# A nanobody against a DUF1275 domain-containing protein

The target is a DUF1275 domain-containing protein from leotiomyceta.

Target sequence: MRDESHLRNILLPHKCHLMASRLSHLGDAISLLIAGLYTVAGQAHFTDRLTPDLASNIETMTQNTYVAFGGLGMNYAPFKQFLGAFDLGAAILLWRRPTRRAGLLTAVIGFGGGLYGQISTGKDITQVAAFLGLALVGLLCSR

Starting nanobody, numbered sequentially along the chain: EVQLVESGGGVVQPGGSLRLSCVASRILFSLIAMAWYRQTPGNQRDWLATIASDGKAAYADSVKGRFTVSRDNAKNTVYLQMNSLRPEDTALYYCRDQNDGYWGQGTLVTVSS

Every structure and every binding outcome here is computed; none has been measured.

## CDR2 beside Ile119 and Gly122

The first mutant carries one edit in CDR2, serine 53 to arginine. Predicted affinity rises, and the edit joins the working design. Ser53 only grazes the target's Ser120. Arg53 reaches further: its side chain hydrogen-bonds to the backbone of target Ile119 and rests against Gly122. The likely reason is length and polarity, since arginine can span a gap that serine cannot.

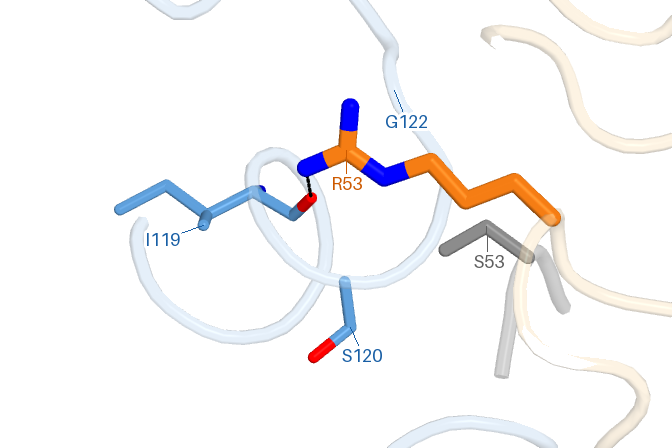
Serine 53 to arginine, with the old side chain in gray, the new one in orange and target residues Ile119, Ser120 and Gly122 in blue. Only one of the repeated predictions is pictured each time, with dashes for its possible hydrogen bonds; the text goes by what most predictions agree on, which may be fewer bonds.

Another mutant combines alanine 33 to glycine in CDR1 with alanine 58 to serine and tyrosine 59 to arginine in CDR2. Predicted affinity falls, so the working design stays as it was. Gly33 keeps the backbone-to-backbone hydrogen bond with target Thr121 but loses the contact Ala33's side chain made there. Ser58 still lies against Tyr66 and Val67, and residue 59 only skims Tyr66 in either form. Elsewhere, Arg53 trades Gly122 for Ile119 and gains a backbone hydrogen bond with Ser120, while Gln98 gains one to Asn64. Asn99, however, loses its hydrogen bonds to the Gly122 backbone and to Lys123. Those losses probably outweigh the gains, though the three edits cannot be separated.

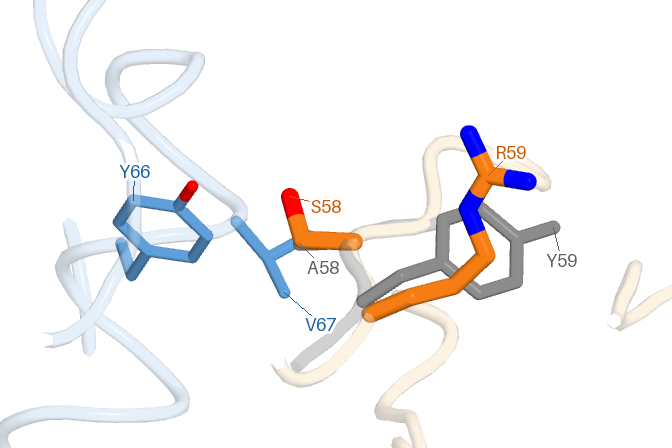
Alanine 58 to serine and tyrosine 59 to arginine, shown with target residues Tyr66 and Val67.

## Three loops around Asn64 and Thr121

Here each CDR changes once: leucine 31 to glycine, alanine 52 to histidine and glutamine 98 to aspartate. Predicted affinity rises, and all three edits are carried forward. Leu31 has only light contact with target Thr121 and Gly122, and Gly31 has none that lasts. Ala52 brushes Val67, Ser120 and Thr121, whereas His52 hydrogen-bonds to Asn64 and lies against Asn64, Val67, Ala68 and Thr121. In CDR3, Gln98 hydrogen-bonds to Gln63; Asp98 bonds to Asn64 instead and keeps its place beside Thr60. There is a cost, as Ala33 loses its backbone bond to Thr121 and Arg53 its contacts with Ile119 and Gly122. Histidine, both polar and aromatic, plausibly suits this mixed patch, but the gain belongs to the trio.

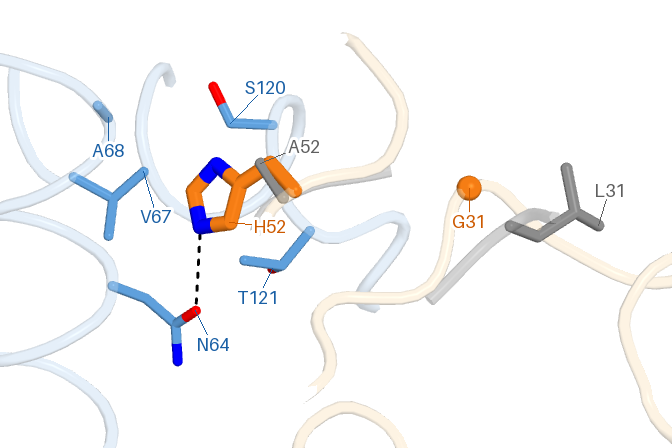
Alanine 52 to histidine and leucine 31 to glycine, among target residues Asn64, Val67, Ala68, Ser120 and Thr121.

The edits serine 30 to lysine (CDR1), tyrosine 59 to glycine (CDR2) and aspartate 100 to asparagine (CDR3) leave predicted affinity about level, and the working design is unchanged. Residues 30 and 100 have no lasting target contact in either form. Tyr59 merely grazes target Tyr66, and Gly59 comes just as lightly near Tyr66 and Tyr76. With so little contact at stake, a flat result is unsurprising.

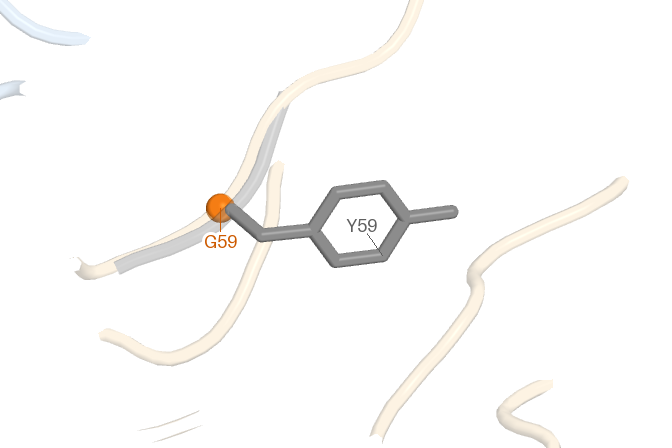
Tyrosine 59 to glycine, where no target residue is close enough to be drawn.

With alanine 33 to threonine, lysine 56 to methionine and asparagine 99 to glutamine, predicted affinity falls a long way, and the mutant is set aside. In the working design all three positions sit close to the target but touch it lightly: Ala33 near Asn64 and Thr121, Lys56 near Val67, Ala68 and Tyr116, and Asn99 near Thr121 and Lys123. The model finds no dependable placement for the mutant, so its new contacts cannot be read. Threonine's extra bulk or methionine's missing charge could each contribute, but nothing here tells them apart.

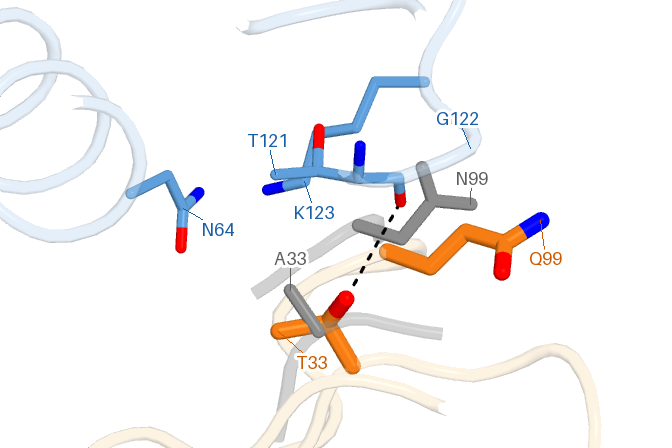
Asparagine 99 to glutamine and alanine 33 to threonine, near target residues Asn64, Thr121, Gly122 and Lys123.

Three CDR2 edits come together next: histidine 52 to asparagine, lysine 56 to arginine and tyrosine 59 to arginine. The mutant is dropped after a large fall in predicted affinity. Asn52 still meets Val67 and Thr121 but gives up the hydrogen bond to Asn64 and the contact with Ala68. Arg56 gains a side-chain bond to the backbone of Ala68, and Arg53 recovers its bond to the backbone of Ile119. Arg59 only skims Tyr66, as tyrosine did. Asp98 meanwhile loses both Thr60 and Asn64. The smaller, non-aromatic asparagine probably covers less of the target, and the new bonds do not make up for it.

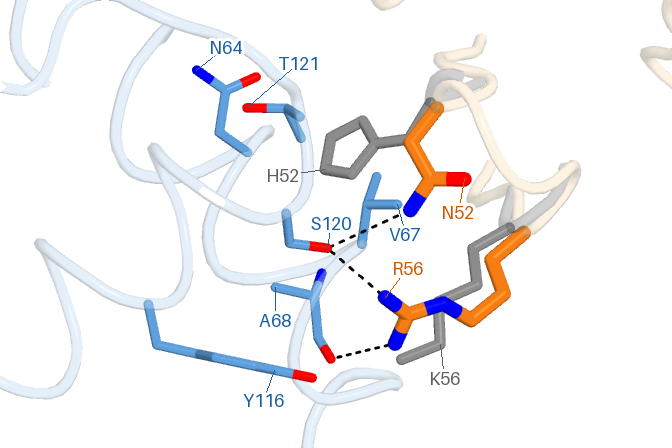
Histidine 52 to asparagine and lysine 56 to arginine, with target residues Asn64, Val67, Ala68, Tyr116, Ser120 and Thr121.

## CDR3 near Thr60, and its CDR2 neighbors

This mutant takes tyrosine 59 to aspartate in CDR2, with arginine 96 to tyrosine and asparagine 99 to glutamine in CDR3. Predicted affinity falls heavily, and the working design stands. Before the edits, Tyr59 skims target Tyr66, Arg96 skims Thr60, and Asn99 lies near Thr121 and Lys123. No trustworthy pose comes back, and such light contacts do not explain so large a drop.

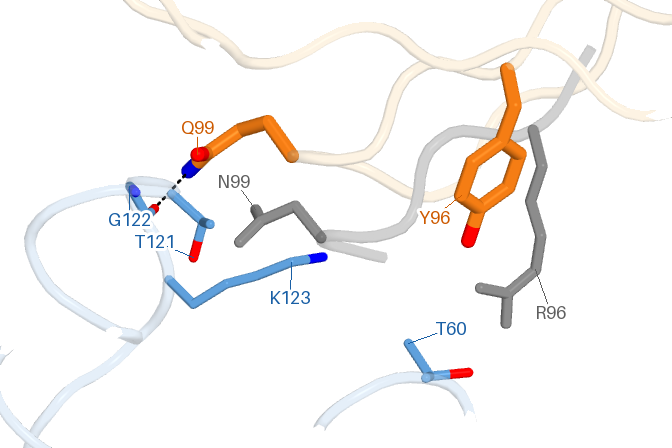
Asparagine 99 to glutamine and arginine 96 to tyrosine, near target residues Thr60, Thr121, Gly122 and Lys123.

Alanine 57 to isoleucine, tyrosine 59 to isoleucine and aspartate 98 to histidine form another set. Again predicted affinity falls far, and nothing is kept. Ala57 and Tyr59 make only passing contact, with Val67 and Tyr66 respectively. Asp98 has more to lose, as it sits against Thr60 and hydrogen-bonds to Asn64. Replacing its negative charge may hurt, but the pose is too uncertain to confirm that.

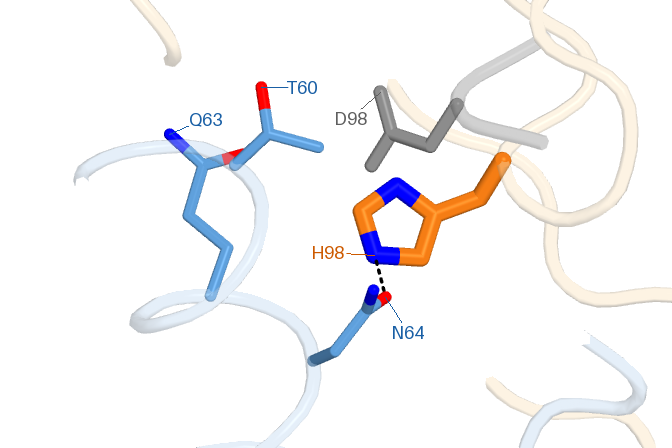
Aspartate 98 to histidine, beside target residues Thr60, Gln63 and Asn64.

Next come glycine 31 to leucine, which restores the starting residue, threonine 50 to glycine and arginine 96 to lysine. The result is a large fall in predicted affinity, so the working design is kept. Gly31 has no lasting target contact and Arg96 only a faint one with Thr60, while Thr50 lies against Val67. Glycine has no side chain to fill that place, a plausible part of the loss, though the model gives no reliable pose to check.

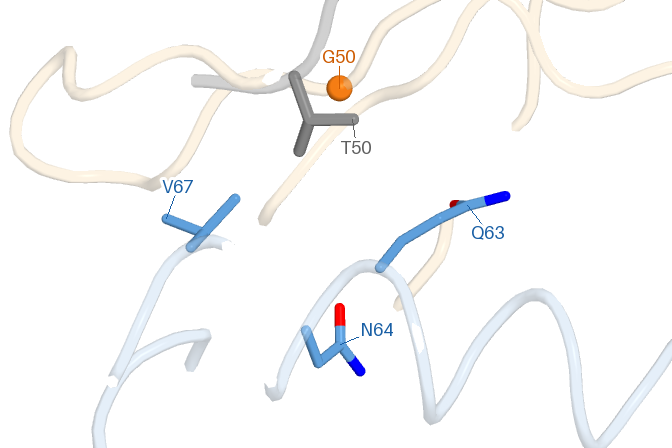
Threonine 50 to glycine, near target residues Gln63, Asn64 and Val67.

## The edge of CDR1 and the patch around Val67

A single CDR1 edit, leucine 28 to aspartate, leaves predicted affinity essentially where it was, and it is not adopted. Neither residue has a steady target contact. Elsewhere, His52 gains a hydrogen bond and close contact with Ser120, and Arg53 again bonds to the backbone of Ile119. Why these additions bring no predicted benefit is not clear from the contacts.

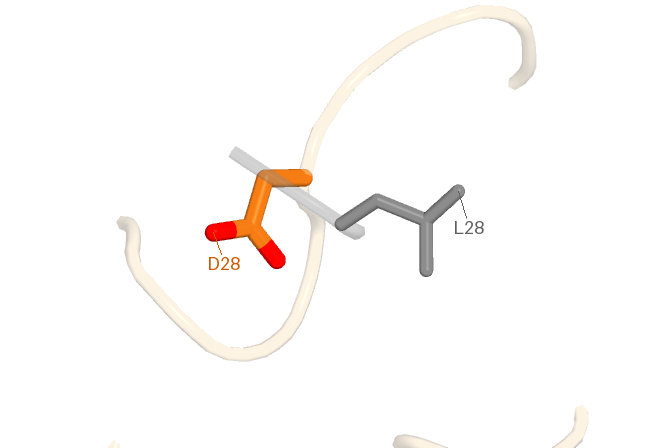
Leucine 28 to aspartate, with no target residue close enough to be drawn.

Alanine 33 to histidine, lysine 56 to isoleucine and arginine 96 to threonine are tried as a group. Predicted affinity drops steeply, and the group is rejected. Ala33 sits close to Asn64 and Thr121, Lys56 near Val67, Ala68 and Tyr116, and Arg96 near Thr60. Histidine is much larger than alanine, and isoleucine lacks lysine's charge; either could matter, but no reliable pose shows which.

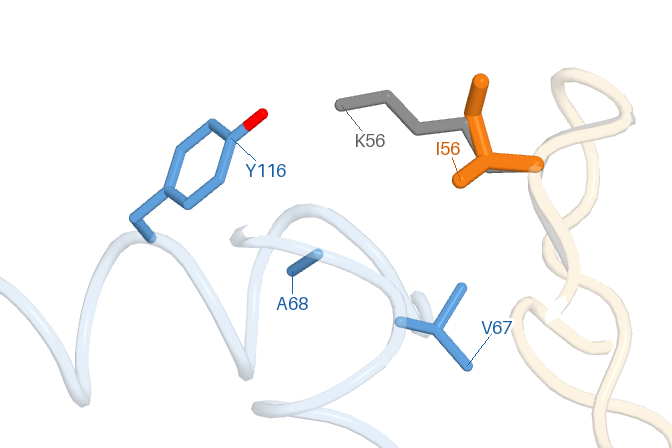
Lysine 56 to isoleucine, laid onto the earlier design's pose, with target residues Val67, Ala68 and Tyr116.

The edits threonine 50 to isoleucine, tyrosine 59 to arginine and arginine 96 to leucine also bring a large fall in predicted affinity, and the working design does not change. Thr50 is the one with firm contact, against Val67. Isoleucine is greasier and somewhat larger, so a poor fit is possible, but the pose is unreliable and the edits came together.

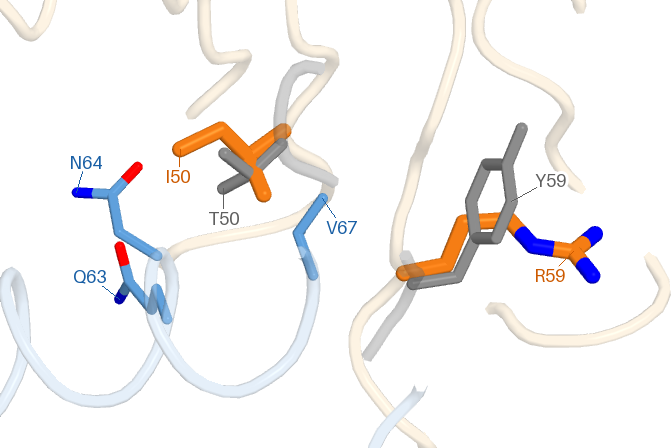
Threonine 50 to isoleucine and tyrosine 59 to arginine, near target residues Gln63, Asn64 and Val67.

Leucine 28 to aspartate returns, now with tyrosine 59 to glycine and arginine 96 to lysine. Predicted affinity rises, and all three edits enter the working design. Asp28 has no steady contact, Gly59 only skims Tyr66 and Tyr76, and Lys96 gives up the faint touch on Thr60. His52 and Arg53 gain the same contacts with Ser120 and Ile119 that aspartate 28 brought alone, while Tyr37 loses its bond to Gln63 and Asp98 its contact with Thr60. The contacts do not explain the rise, and lysine 96 has not been tested by itself.

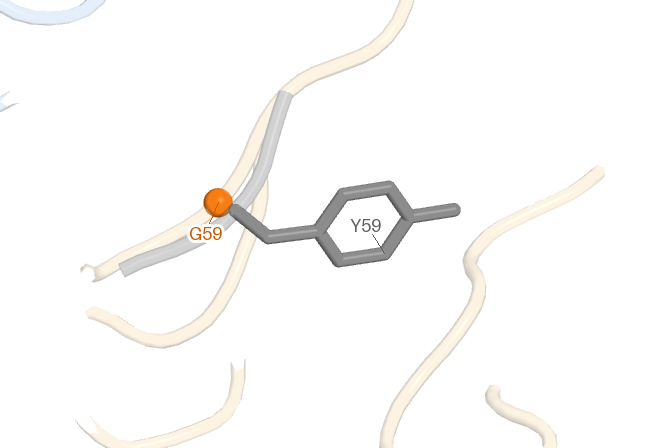
Tyrosine 59 to glycine in its new setting, with no target residue close enough to be drawn.

## CDR2 and CDR3 near Tyr116 and Lys123

One CDR2 edit, aspartate 54 to serine, makes no real difference to predicted affinity and is left out. Residue 54 has no steady target contact in either form. Tyr37 regains its hydrogen bond to Gln63 while Lys56 loses its contact with Ala68, small shifts that may simply offset each other.

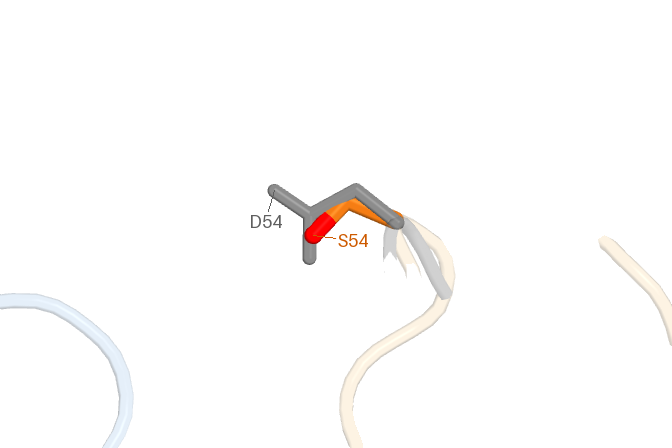
Aspartate 54 to serine, with no target residue close enough to be drawn.

Lysine 56 to phenylalanine, aspartate 98 to glutamate and asparagine 99 to leucine are made together. Predicted affinity falls sharply, and the working design stays. All three positions are well engaged beforehand. Lys56 lies against Ala68 and hydrogen-bonds to Tyr116. Asp98 hydrogen-bonds to Asn64 and pairs with Lys123 through both a salt bridge and a backbone hydrogen bond. Asn99 bonds to the backbone of Thr121 and rests on Lys123. Phenylalanine and leucine have no side-chain group to replace those hydrogen bonds, a likely part of the loss. Glutamate keeps the charge, so charge alone cannot account for any harm it does.

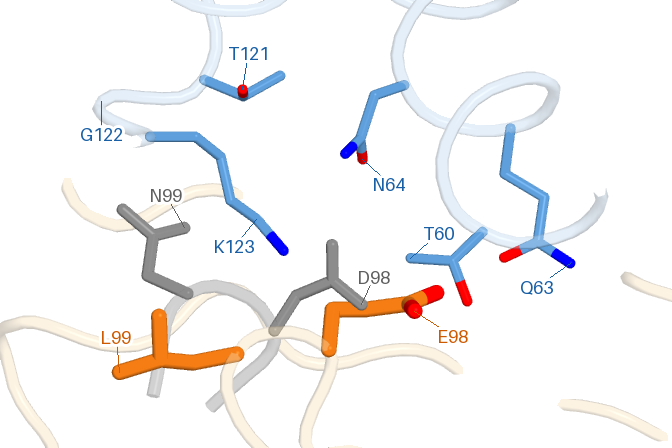
Aspartate 98 to glutamate and asparagine 99 to leucine, near target residues Thr60, Gln63, Asn64, Thr121, Gly122 and Lys123.

## The assembled design

The best design carries seven edits: aspartate 28, glycine 31, histidine 52, arginine 53, glycine 59, lysine 96 and aspartate 98. Its predicted affinity is far above that of the starting nanobody, and its modelled pose is confident.

Final sequence: EVQLVESGGGVVQPGGSLRLSCVASRIDFSGIAMAWYRQTPGNQRDWLATIHRDGKAAGADSVKGRFTVSRDNAKNTVYLQMNSLRPEDTALYYCKDDNDGYWGQGTLVTVSS

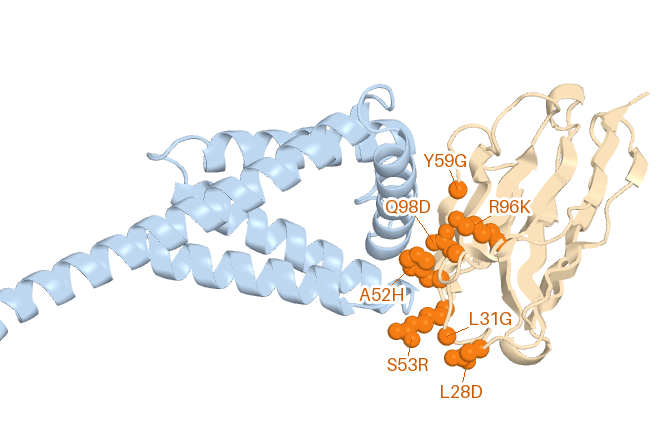
The whole complex, with the target in pale blue, the binder in pale orange and the side chains that differ from the start as orange spheres.

## What this target wants from a binder

The predictions favor a polar CDR2 that reaches across the target's helices. Arginine at 53 has the clearest support, because it was tested alone. Histidine at 52 makes the broadest contact, spanning Asn64, Val67, Ala68, Ser120 and Thr121, though it arrived with other edits. Lysine at 56 is worth keeping: methionine, arginine, isoleucine and phenylalanine all appeared in mutants with large predicted losses, but never alone.

In CDR3, the predictions favor aspartate at 98, facing Asn64 and Lys123, and asparagine at 99, facing Thr121 and Lys123. Histidine or glutamate at 98, and glutamine or leucine at 99, featured only in losing groups.

Small residues suit the tighter places. Keep alanine at 33, where glycine, threonine and histidine all came with losses, and threonine at 50, where both glycine and isoleucine did. These too were group results. In the framework, Trp47, Asp61 and Lys64 hold Gln63, Asn75, Tyr76 and their neighbors; they were never varied, so they are best left alone.

Positions 28, 54 and 59 offer more freedom: aspartate 28 and serine 54 were neutral alone, and glycine 59 was tolerated in two groups. Above all, avoid trading the polar contacts of CDR2 and CDR3 for greasy side chains, and test grouped edits singly before trusting any one of them.